A tyrosine on one of the target's helices marks one side of this binding site. A second tyrosine, on a strand, marks the other, and a largely hydrophobic surface runs between them. The target is a P-loop containing nucleoside triphosphate hydrolase from Asteroideae, possibly just one domain of it, and the binder is a 91-residue minibinder. All structures and binding effects here are computed, not measured.

Target sequence: MIGIWGMGGGGKTTLARAVYVHISTYFDCKSFIENVSEASKKFGLKELQEQVLSDVLYDENIYVKSVSDGKNLMKKILPSRKVLVVLDDVDDIEQLEALAGGPNWFTPGSKIIITTRDTHVLVAHHVKFIYNIN

Starting binder: MDLLERFMSDSKIRKLIKSFDEEELESLREILELAGKISGDPEMAVNLIRVILLVFFDDEDDDEDDDESRRYRRELLRQLKKNIKKALKKQ

Folding the sequences together gives this model.
Amino acid sequence: MIGIWGMGGGGKTTLARAVYVHISTYFDCKSFIENVSEASKKFGLKELQEQVLSDVLYDENIYVKSVSDGKNLMKKILPSRKVLVVLDDVDDIEQLEALAGGPNWFTPGSKIIITTRDTHVLVAHHVKFIYNIN
Amino acid sequence: MDLLERFMSDSKIRKLIKSFDEEELESLREILELAGKISGDPEMAVNLIRVILLVFFDDEDDDEDDDESRRYRRELLRQLKKNIKKALKKQ
């Protein structure tokens, strides 16, 4: 996992999208979840879990009963593919726990990029590489 | 300032590319120049390539310099240069 941190929202998201565009060819599947903080409040974390699973499975008919069920589905499905996942503008560790809960969710070739305005979330989730854009 | 010099001004980045030979460093210089042309912004170009390297090079075996590691680096740099050239042609 790698975190992109800094003040101001536009530079981090622009950078994460550029990275995503230029390296997506290295992966079997890809998912970019824009503005996780806002989307989780508006739609709920299980809707975001459905979006990640839908992108990875190429299947728009993914149903998640609860956040807990979504975590179990992600642990089961994500290791089967080499995935690139971007979680943009994360502001709560529950978002990371729900969408990228640990290294055992992924095969070794998979990469997860997190953008945030708050490094405490990255530290609490044990993100090893934190890049300060400032 | 030279994009490679700016790129290497970060201590984590210097540690990451410590084992790169002259050919790999020249490839990196070319990639940075191409990224600069796409973005028109030296800071964005440096940030982009720094993050891409951090994505693909974890902190495991940070002083390893064997043939498998070198082959992986060279293939990654070759593909990255190709992707950026393709993006530049679309402009």

The binder's fourth helix lies between the tyrosines. Its Asn47 and Arg50 hydrogen-bond to target Tyr131, while Met44, Leu48, Val51, Ile52, Leu54, Val55 and Phe56 cover the hydrophobic surface. The following loop reaches target Lys128 and Phe129, and the fifth helix meets target His22, Thr25 and Tyr26. Throughout, mutations are in the binder, and residues numbered below 30 or above 110 are the target's.

## Trial 1: Positions 43 and 59

The Glu43Gln, Asp59Pro variant's predicted engagement with the target intensifies. Position 43 makes no lasting contact before or after. In the loop, Asp59 gives up its salt bridge with target Lys128, and proline rests against Phe129. A rigid ring may both steady the loop and suit this aromatic neighbor, though neither mutation is tested alone. Both carry forward into the running best.

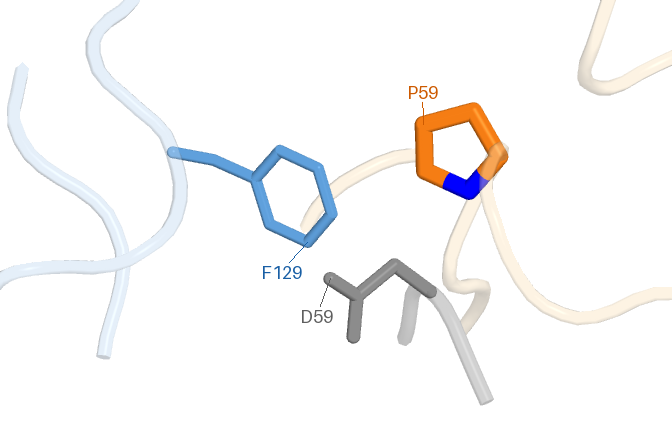
Asp59Pro beside target Phe129, with the old binder laid onto the new pose, the old side chain gray, the new one orange and target residues blue. In every panel, a dashed line is a polar contact in that particular model; only those that persist from model to model count as bonds in the text.

## Trial 2: Positions 55, 61 and 79

Given Val55Leu, Asp61Ser and Gln79Asp, the variant is expected to roughly equal the running best in binding. Leu55 keeps valine's contacts with target Lys111 and Ile113, including the backbone hydrogen bond to Lys111, and adds Ile2. Asp79 still touches Tyr26, and position 61 stays off the interface. The mutations seem tolerated but are not kept.

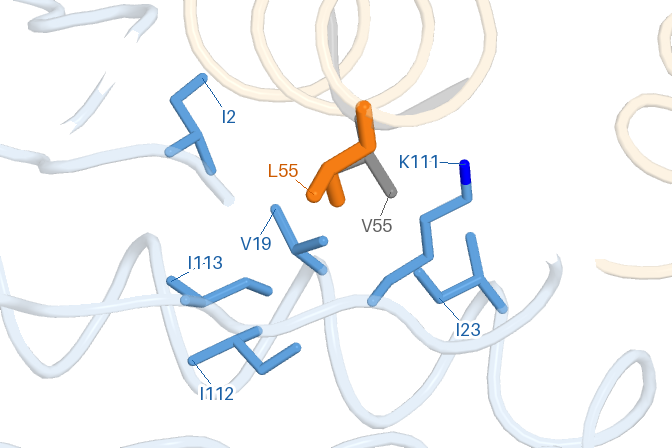
Val55Leu among target Ile2, Lys111 and Ile113.

## Trial 3: Positions 51 and 79

Predicted affinity for Val51Leu with Gln79Asp is severely compromised. Leu51 adds target Ile4 and Leu15 to valine's Val19 and Tyr131, but binder Leu76 and Asn83 lose hydrogen bonds to Tyr26 and Thr25. Asp79 still meets Tyr26 and seemed tolerated in trial 2, so suspicion falls on leucine crowding a snug space.

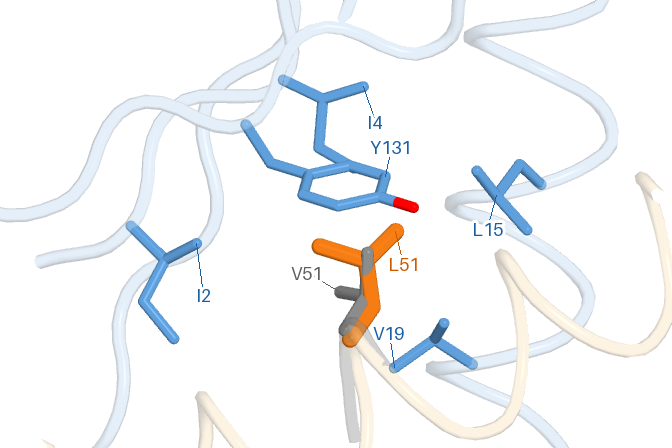
Val51Leu among target Ile4, Leu15, Val19 and Tyr131.

## Trial 4: Positions 48, 59 and 80

With Leu48Gly, Pro59Phe and Leu80Glu, modelled engagement fades sharply. Leu48 covers target Leu15, Ala18, Val19 and His22, whereas glycine only grazes Leu15 and Val19 and tends to loosen helices. Phe59 retains the Phe129 contact. Glu80 hydrogen-bonds to His22 and Tyr26, but binder Leu76 and Asn83 lose their hydrogen bonds there. The stripped hydrophobic patch is one plausible cause.

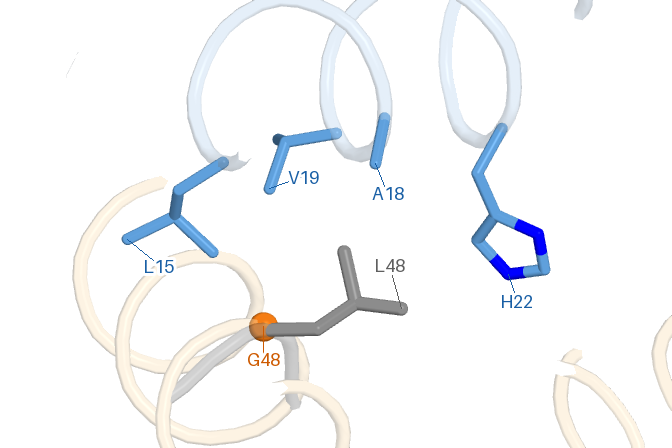
Leu48Gly facing target Leu15, Ala18, Val19 and His22.

## Trial 5: Positions 48, 79 and 80

Given Leu48Ile, Gln79Gly and Leu80Gly, binding is expected to fall far short of the running best. Isoleucine, branching closer to the backbone, keeps target Leu15 and Ala18 but misses Val19 and His22. Gly79 hardly reaches Tyr26, and Gly80 loses its backbone hydrogen bond to it. Adjacent glycines may also destabilize the fifth helix.

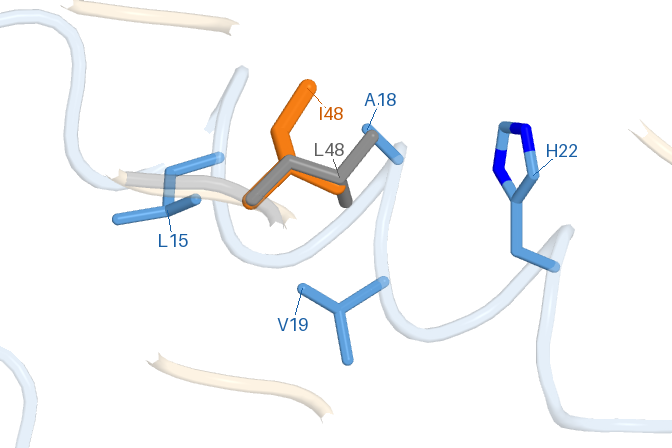
Leu48Ile facing target Leu15, Ala18, Val19 and His22.

## Trial 6: Positions 44 and 56

Met44Asn with Phe56Tyr greatly compromises computed affinity. Position 44 trades hydrophobic contact with target Leu15 for a hydrogen bond to the Asn134 backbone. Tyr56 keeps Ile23 and Tyr26 but loses Phe27. The whole binder shifts, breaking the hydrogen bond from its Asn47 to Tyr131. Both mutations put polar groups into greasy surroundings, so either could be responsible.

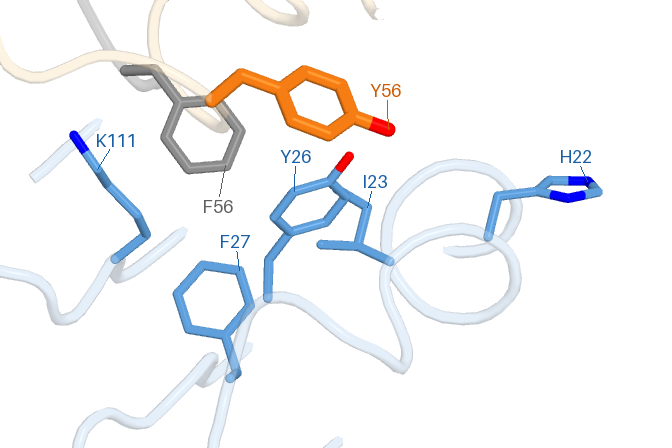
Phe56Tyr near target Ile23, Tyr26 and Phe27.

## Trial 7: Positions 54 and 59

The Leu54Ile, Pro59Ala variant's predicted engagement fades. Ile54 keeps target Ile2 and adds Phe129 and Tyr131, while Ala59 lets go of Phe129. Losing proline's contact and stiffness may outweigh those additions, or isoleucine may sit less comfortably in the helix.

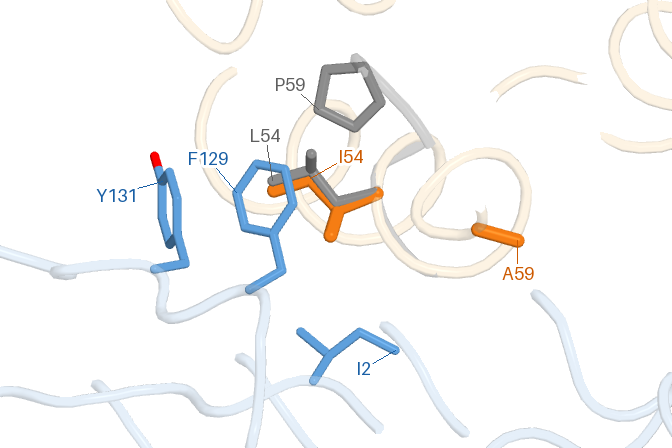
Leu54Ile and Pro59Ala near target Ile2, Phe129 and Tyr131.

## Trial 8: Positions 51, 52 and 54

Given Val51Ile, Ile52Val and Leu54Ser, the variant is expected to bind far more weakly than the running best. Ile51 reaches target Ile4 and Leu15, as leucine did, and the smaller Val52 retains Val19 and Ile23. Ser54 exchanges hydrophobic contact with Ile2 for a hydrogen bond to Tyr131. Crowding at 51 and lost coverage at 54 are both plausible costs.

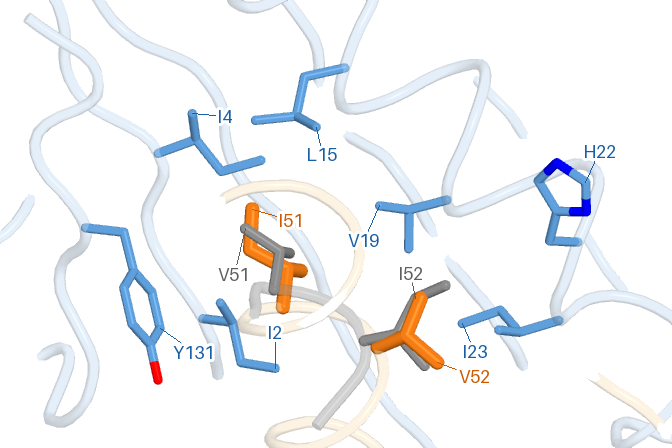
Val51Ile and Ile52Val near target Ile4, Leu15, Val19, Ile23 and Tyr131.

## Trial 9: Positions 47, 55 and 79

Predicted affinity for Asn47Phe, Val55Phe and Gln79Leu is heavily compromised. The binder cannot be placed reliably, so its new contacts are unknown. Phenylalanine lacks the polar side chain that Asn47 offers target Tyr131, and may overfill Val55's space beside Lys111 and Ile113. Leu79 replaces a neighbor of Tyr26.

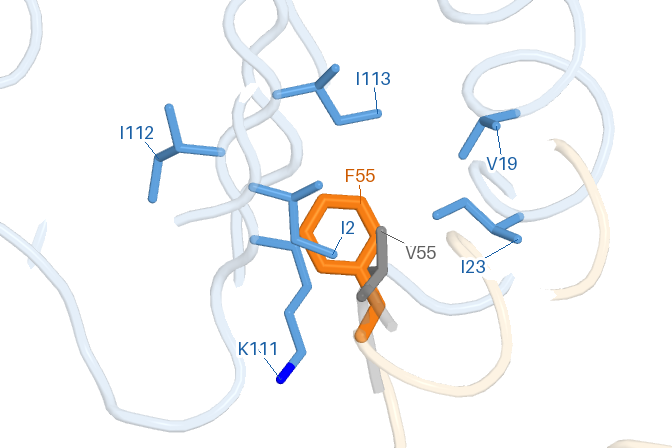
Val55Phe with target Ile2, Lys111 and Ile113.

## Trial 10: Positions 56 and 87

With Phe56Ala and Ala87Gly, modelled engagement drops steeply. Phe56 nestles against target Ile23, Tyr26 and Phe27, and alanine holds none of them. Ala87 only brushes His22, a touch that glycine loses. Removing the large ring from its aromatic neighbors is the likelier cause.

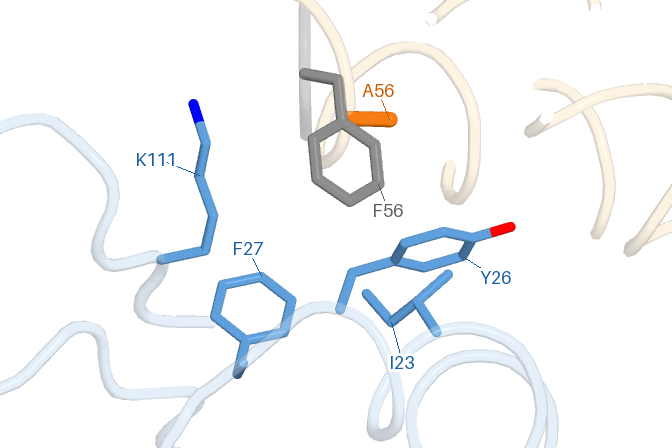
Phe56Ala facing target Ile23, Tyr26 and Phe27.

## Trial 11: Positions 55, 79 and 80

Given Val55Trp, Gln79Ile and Leu80Ile, expected binding falls well below the running best. Trp55 keeps target Lys111 and Ile113 and spreads to others, including Ile2, Val19, Ile23 and the target's Leu84. Ile79 still touches Tyr26, but positions 76 and 80 lose their backbone hydrogen bonds to it. Tryptophan may wedge the surfaces apart: a longer set of contacts need not mean a better fit.

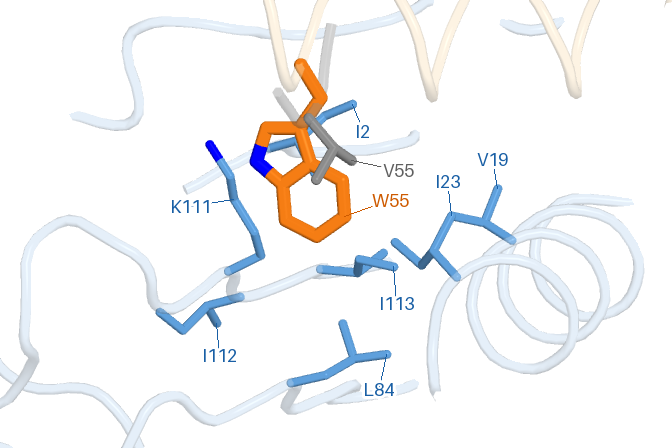
Val55Trp among target Ile2, Val19, Ile23, Leu84, Lys111 and Ile113.

## Trial 12: Positions 58, 76 and 83

Computed affinity is badly compromised for Asp58Glu, Leu76Met and Asn83Ala. In the running best, Asp58 forms a salt bridge with target Lys128; the longer glutamate keeps only the Phe129 contact. Met76 loses the backbone hydrogen bond to Tyr26 and scarcely touches it. Ala83 cannot replace asparagine's hydrogen bonds to Thr25 and the His22 backbone. These polar losses may add up.

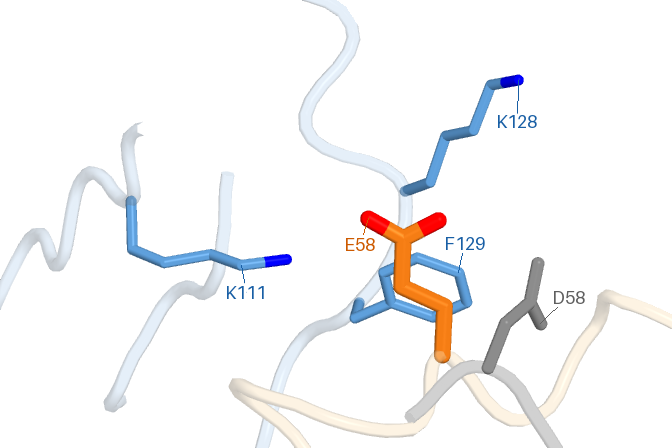
Asp58Glu near target Lys111, Lys128 and Phe129.

## Trial 13: Positions 51, 52 and 54

The Val51Trp, Ile52Val, Leu54Lys variant's predicted engagement fades dramatically. No trustworthy arrangement of the complex emerges. Tryptophan probably cannot fit where valine meets target Val19 and Tyr131. Meanwhile, Val52 trims a side chain facing Ile23, and Lys54 puts charge where leucine covers Ile2.

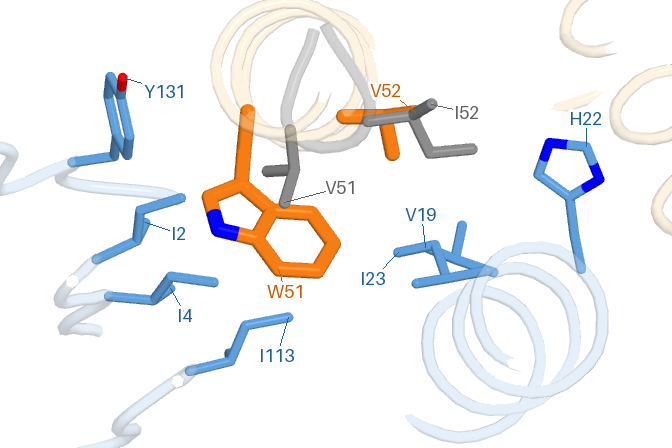
Val51Trp and Ile52Val with target Ile2, Val19, Ile23 and Tyr131.

## Trial 14: Positions 47, 48 and 83

Given Asn47Asp, Leu48Ile and Asn83Phe, the variant is expected to trail the running best by a wide margin. Asp47 preserves the hydrogen bond to target Tyr131 but brings charge beside Leu15. Ile48 again misses Val19 and His22. Phe83 leans on Val21 and His22, surrendering asparagine's hydrogen bonds. The changes at 48 and 83 echo trials 5 and 12, though neither is isolated.

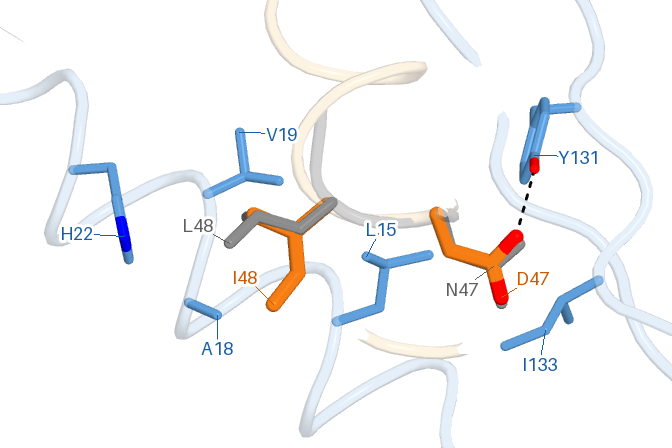
Leu48Ile and Asn47Asp near target Leu15, Ala18, Val19, His22 and Tyr131.

## Trial 15: Positions 76, 79 and 84

Modelled affinity for Leu76Tyr, Gln79Asp and Ile84Gly is strongly compromised. Tyr76 touches target Tyr26, but the backbone hydrogen bonds from positions 76 and 80 are gone. Asp79 now only skims that ring, and Gly84 loses isoleucine's contact with His22. The fifth helix appears to be poorly seated.

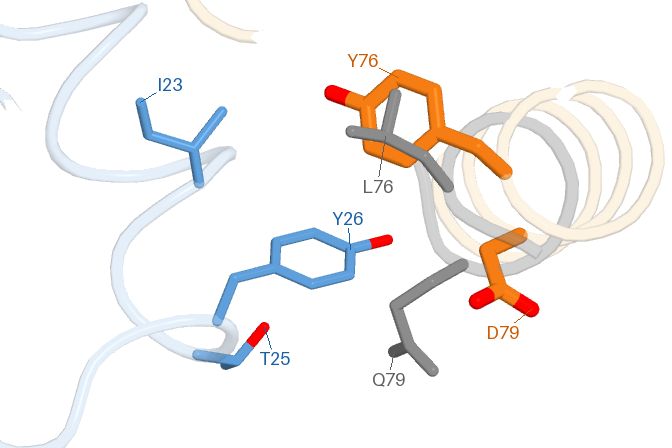
Leu76Tyr and Gln79Asp near target Ile23, Thr25 and Tyr26.

## Trial 16: Positions 55, 76 and 84

With Val55Leu, Leu76Val and Ile84Phe, predicted engagement intensifies. Leu55 again adds target Ile2 while keeping Lys111 and Ile113. Compact Val76 preserves both the contact and the backbone hydrogen bond with Tyr26, and Phe84 offers His22 an aromatic partner. Since Val55Leu came with no gain in trial 2, the fifth-helix changes may matter, but the credit cannot be divided. All three carry forward into the new running best.

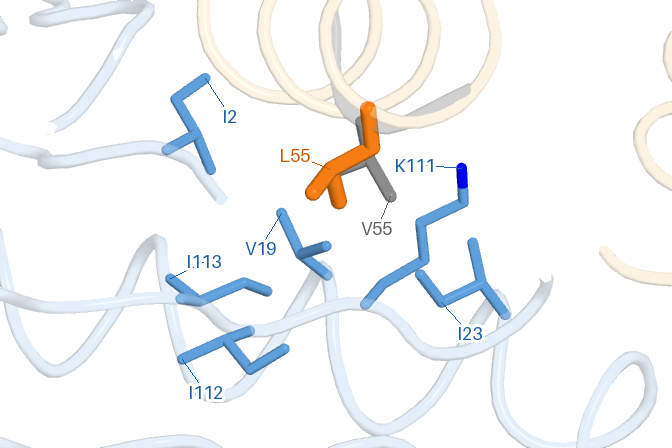
Val55Leu beside target Ile2, Val19, Ile23, Lys111 and Ile113.

## Trial 17: Positions 47 and 75

Given Asn47Ser and Glu75Arg, expected binding is about level with the running best. Serine keeps the contact with target Leu15 and the hydrogen bond to Tyr131, suggesting that either small, neutral polar side chain serves. Position 75 makes no stable contact with either charge. Neither mutation is kept.

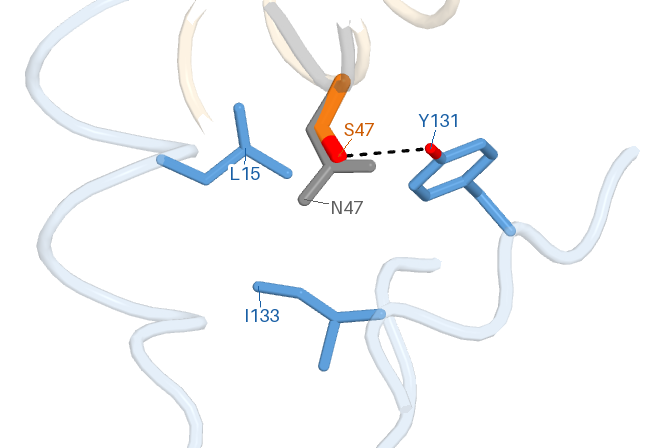
Asn47Ser near target Leu15, Tyr131 and Ile133.

## Trial 18: Positions 56 and 64

Predicted affinity for Phe56Leu with Glu64Arg is compromised. Leucine retains target Tyr26 but loses Ile23, Phe27 and Lys111, while position 64 remains off the interface. Binder Glu60 gains a salt bridge with Lys128, apparently too little to compensate. As with alanine, a smaller side chain at 56 seems to leave the patch underfilled.

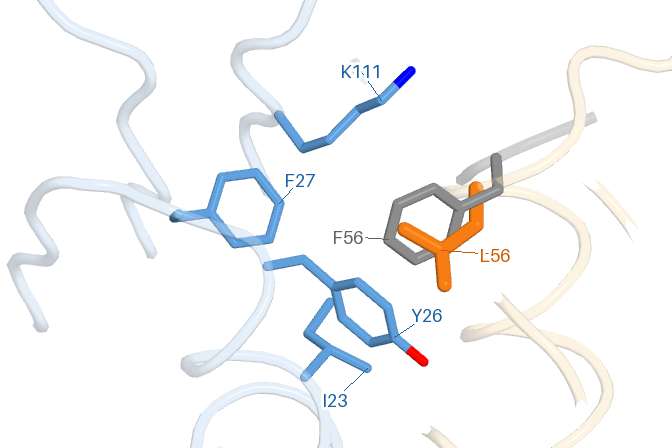
Phe56Leu facing target Ile23, Tyr26, Phe27 and Lys111.

## The overall best

The best design comes from trial 16 and carries Glu43Gln, Val55Leu, Asp59Pro, Leu76Val and Ile84Phe. Its interface is modelled with confidence, and its predicted binding is far better than the starting design's.

Final binder: MDLLERFMSDSKIRKLIKSFDEEELESLREILELAGKISGDPQMAVNLIRVILLLFFDPEDDDEDDDESRRYRREVLRQLKKNFKKALKKQ

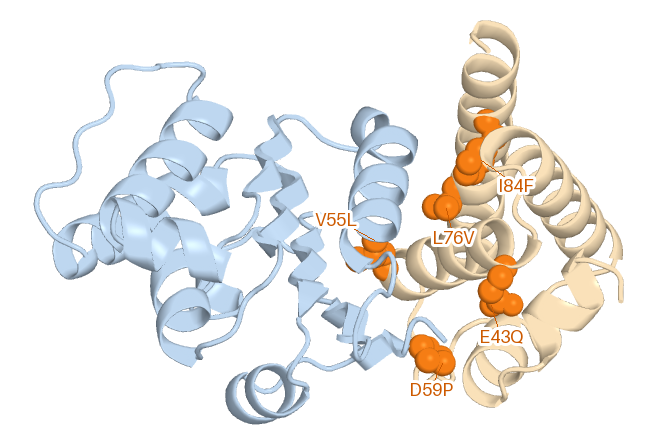
The final complex, with the target pale blue, the binder pale orange and side chains that differ from the start as orange spheres.

## What this target wants

The predictions favor a closely fitted hydrophobic core on the binder's fourth helix, although grouped mutations make each preference an inference. Leu48 covers target Leu15, Ala18 and Val19, and a small Val51 fits between Val19 and Tyr131. Phe56 fills the patch at Ile23, Tyr26 and Phe27. Met44, Ile52 and Leu54 complete the surface, with leucine or valine at 55.

Around this core, they favor asparagine or serine at binder position 47, joining Arg50 in hydrogen bonding to target Tyr131. In the loop, Asp58 pairs with Lys128 and Pro59 rests on Phe129. The fifth helix does best with Val76 and Leu80 making backbone hydrogen bonds to Tyr26, Asn83 bonding to His22 and Thr25, and Phe84 against His22.

The predictions disfavor anything larger than valine at 51, aromatics at 55, smaller side chains at 56, isoleucine at 48, polar replacements in the core, and glycine in the contacting helices. Above all, they discourage gaining contacts at the expense of the hydrogen bonds around target Tyr26.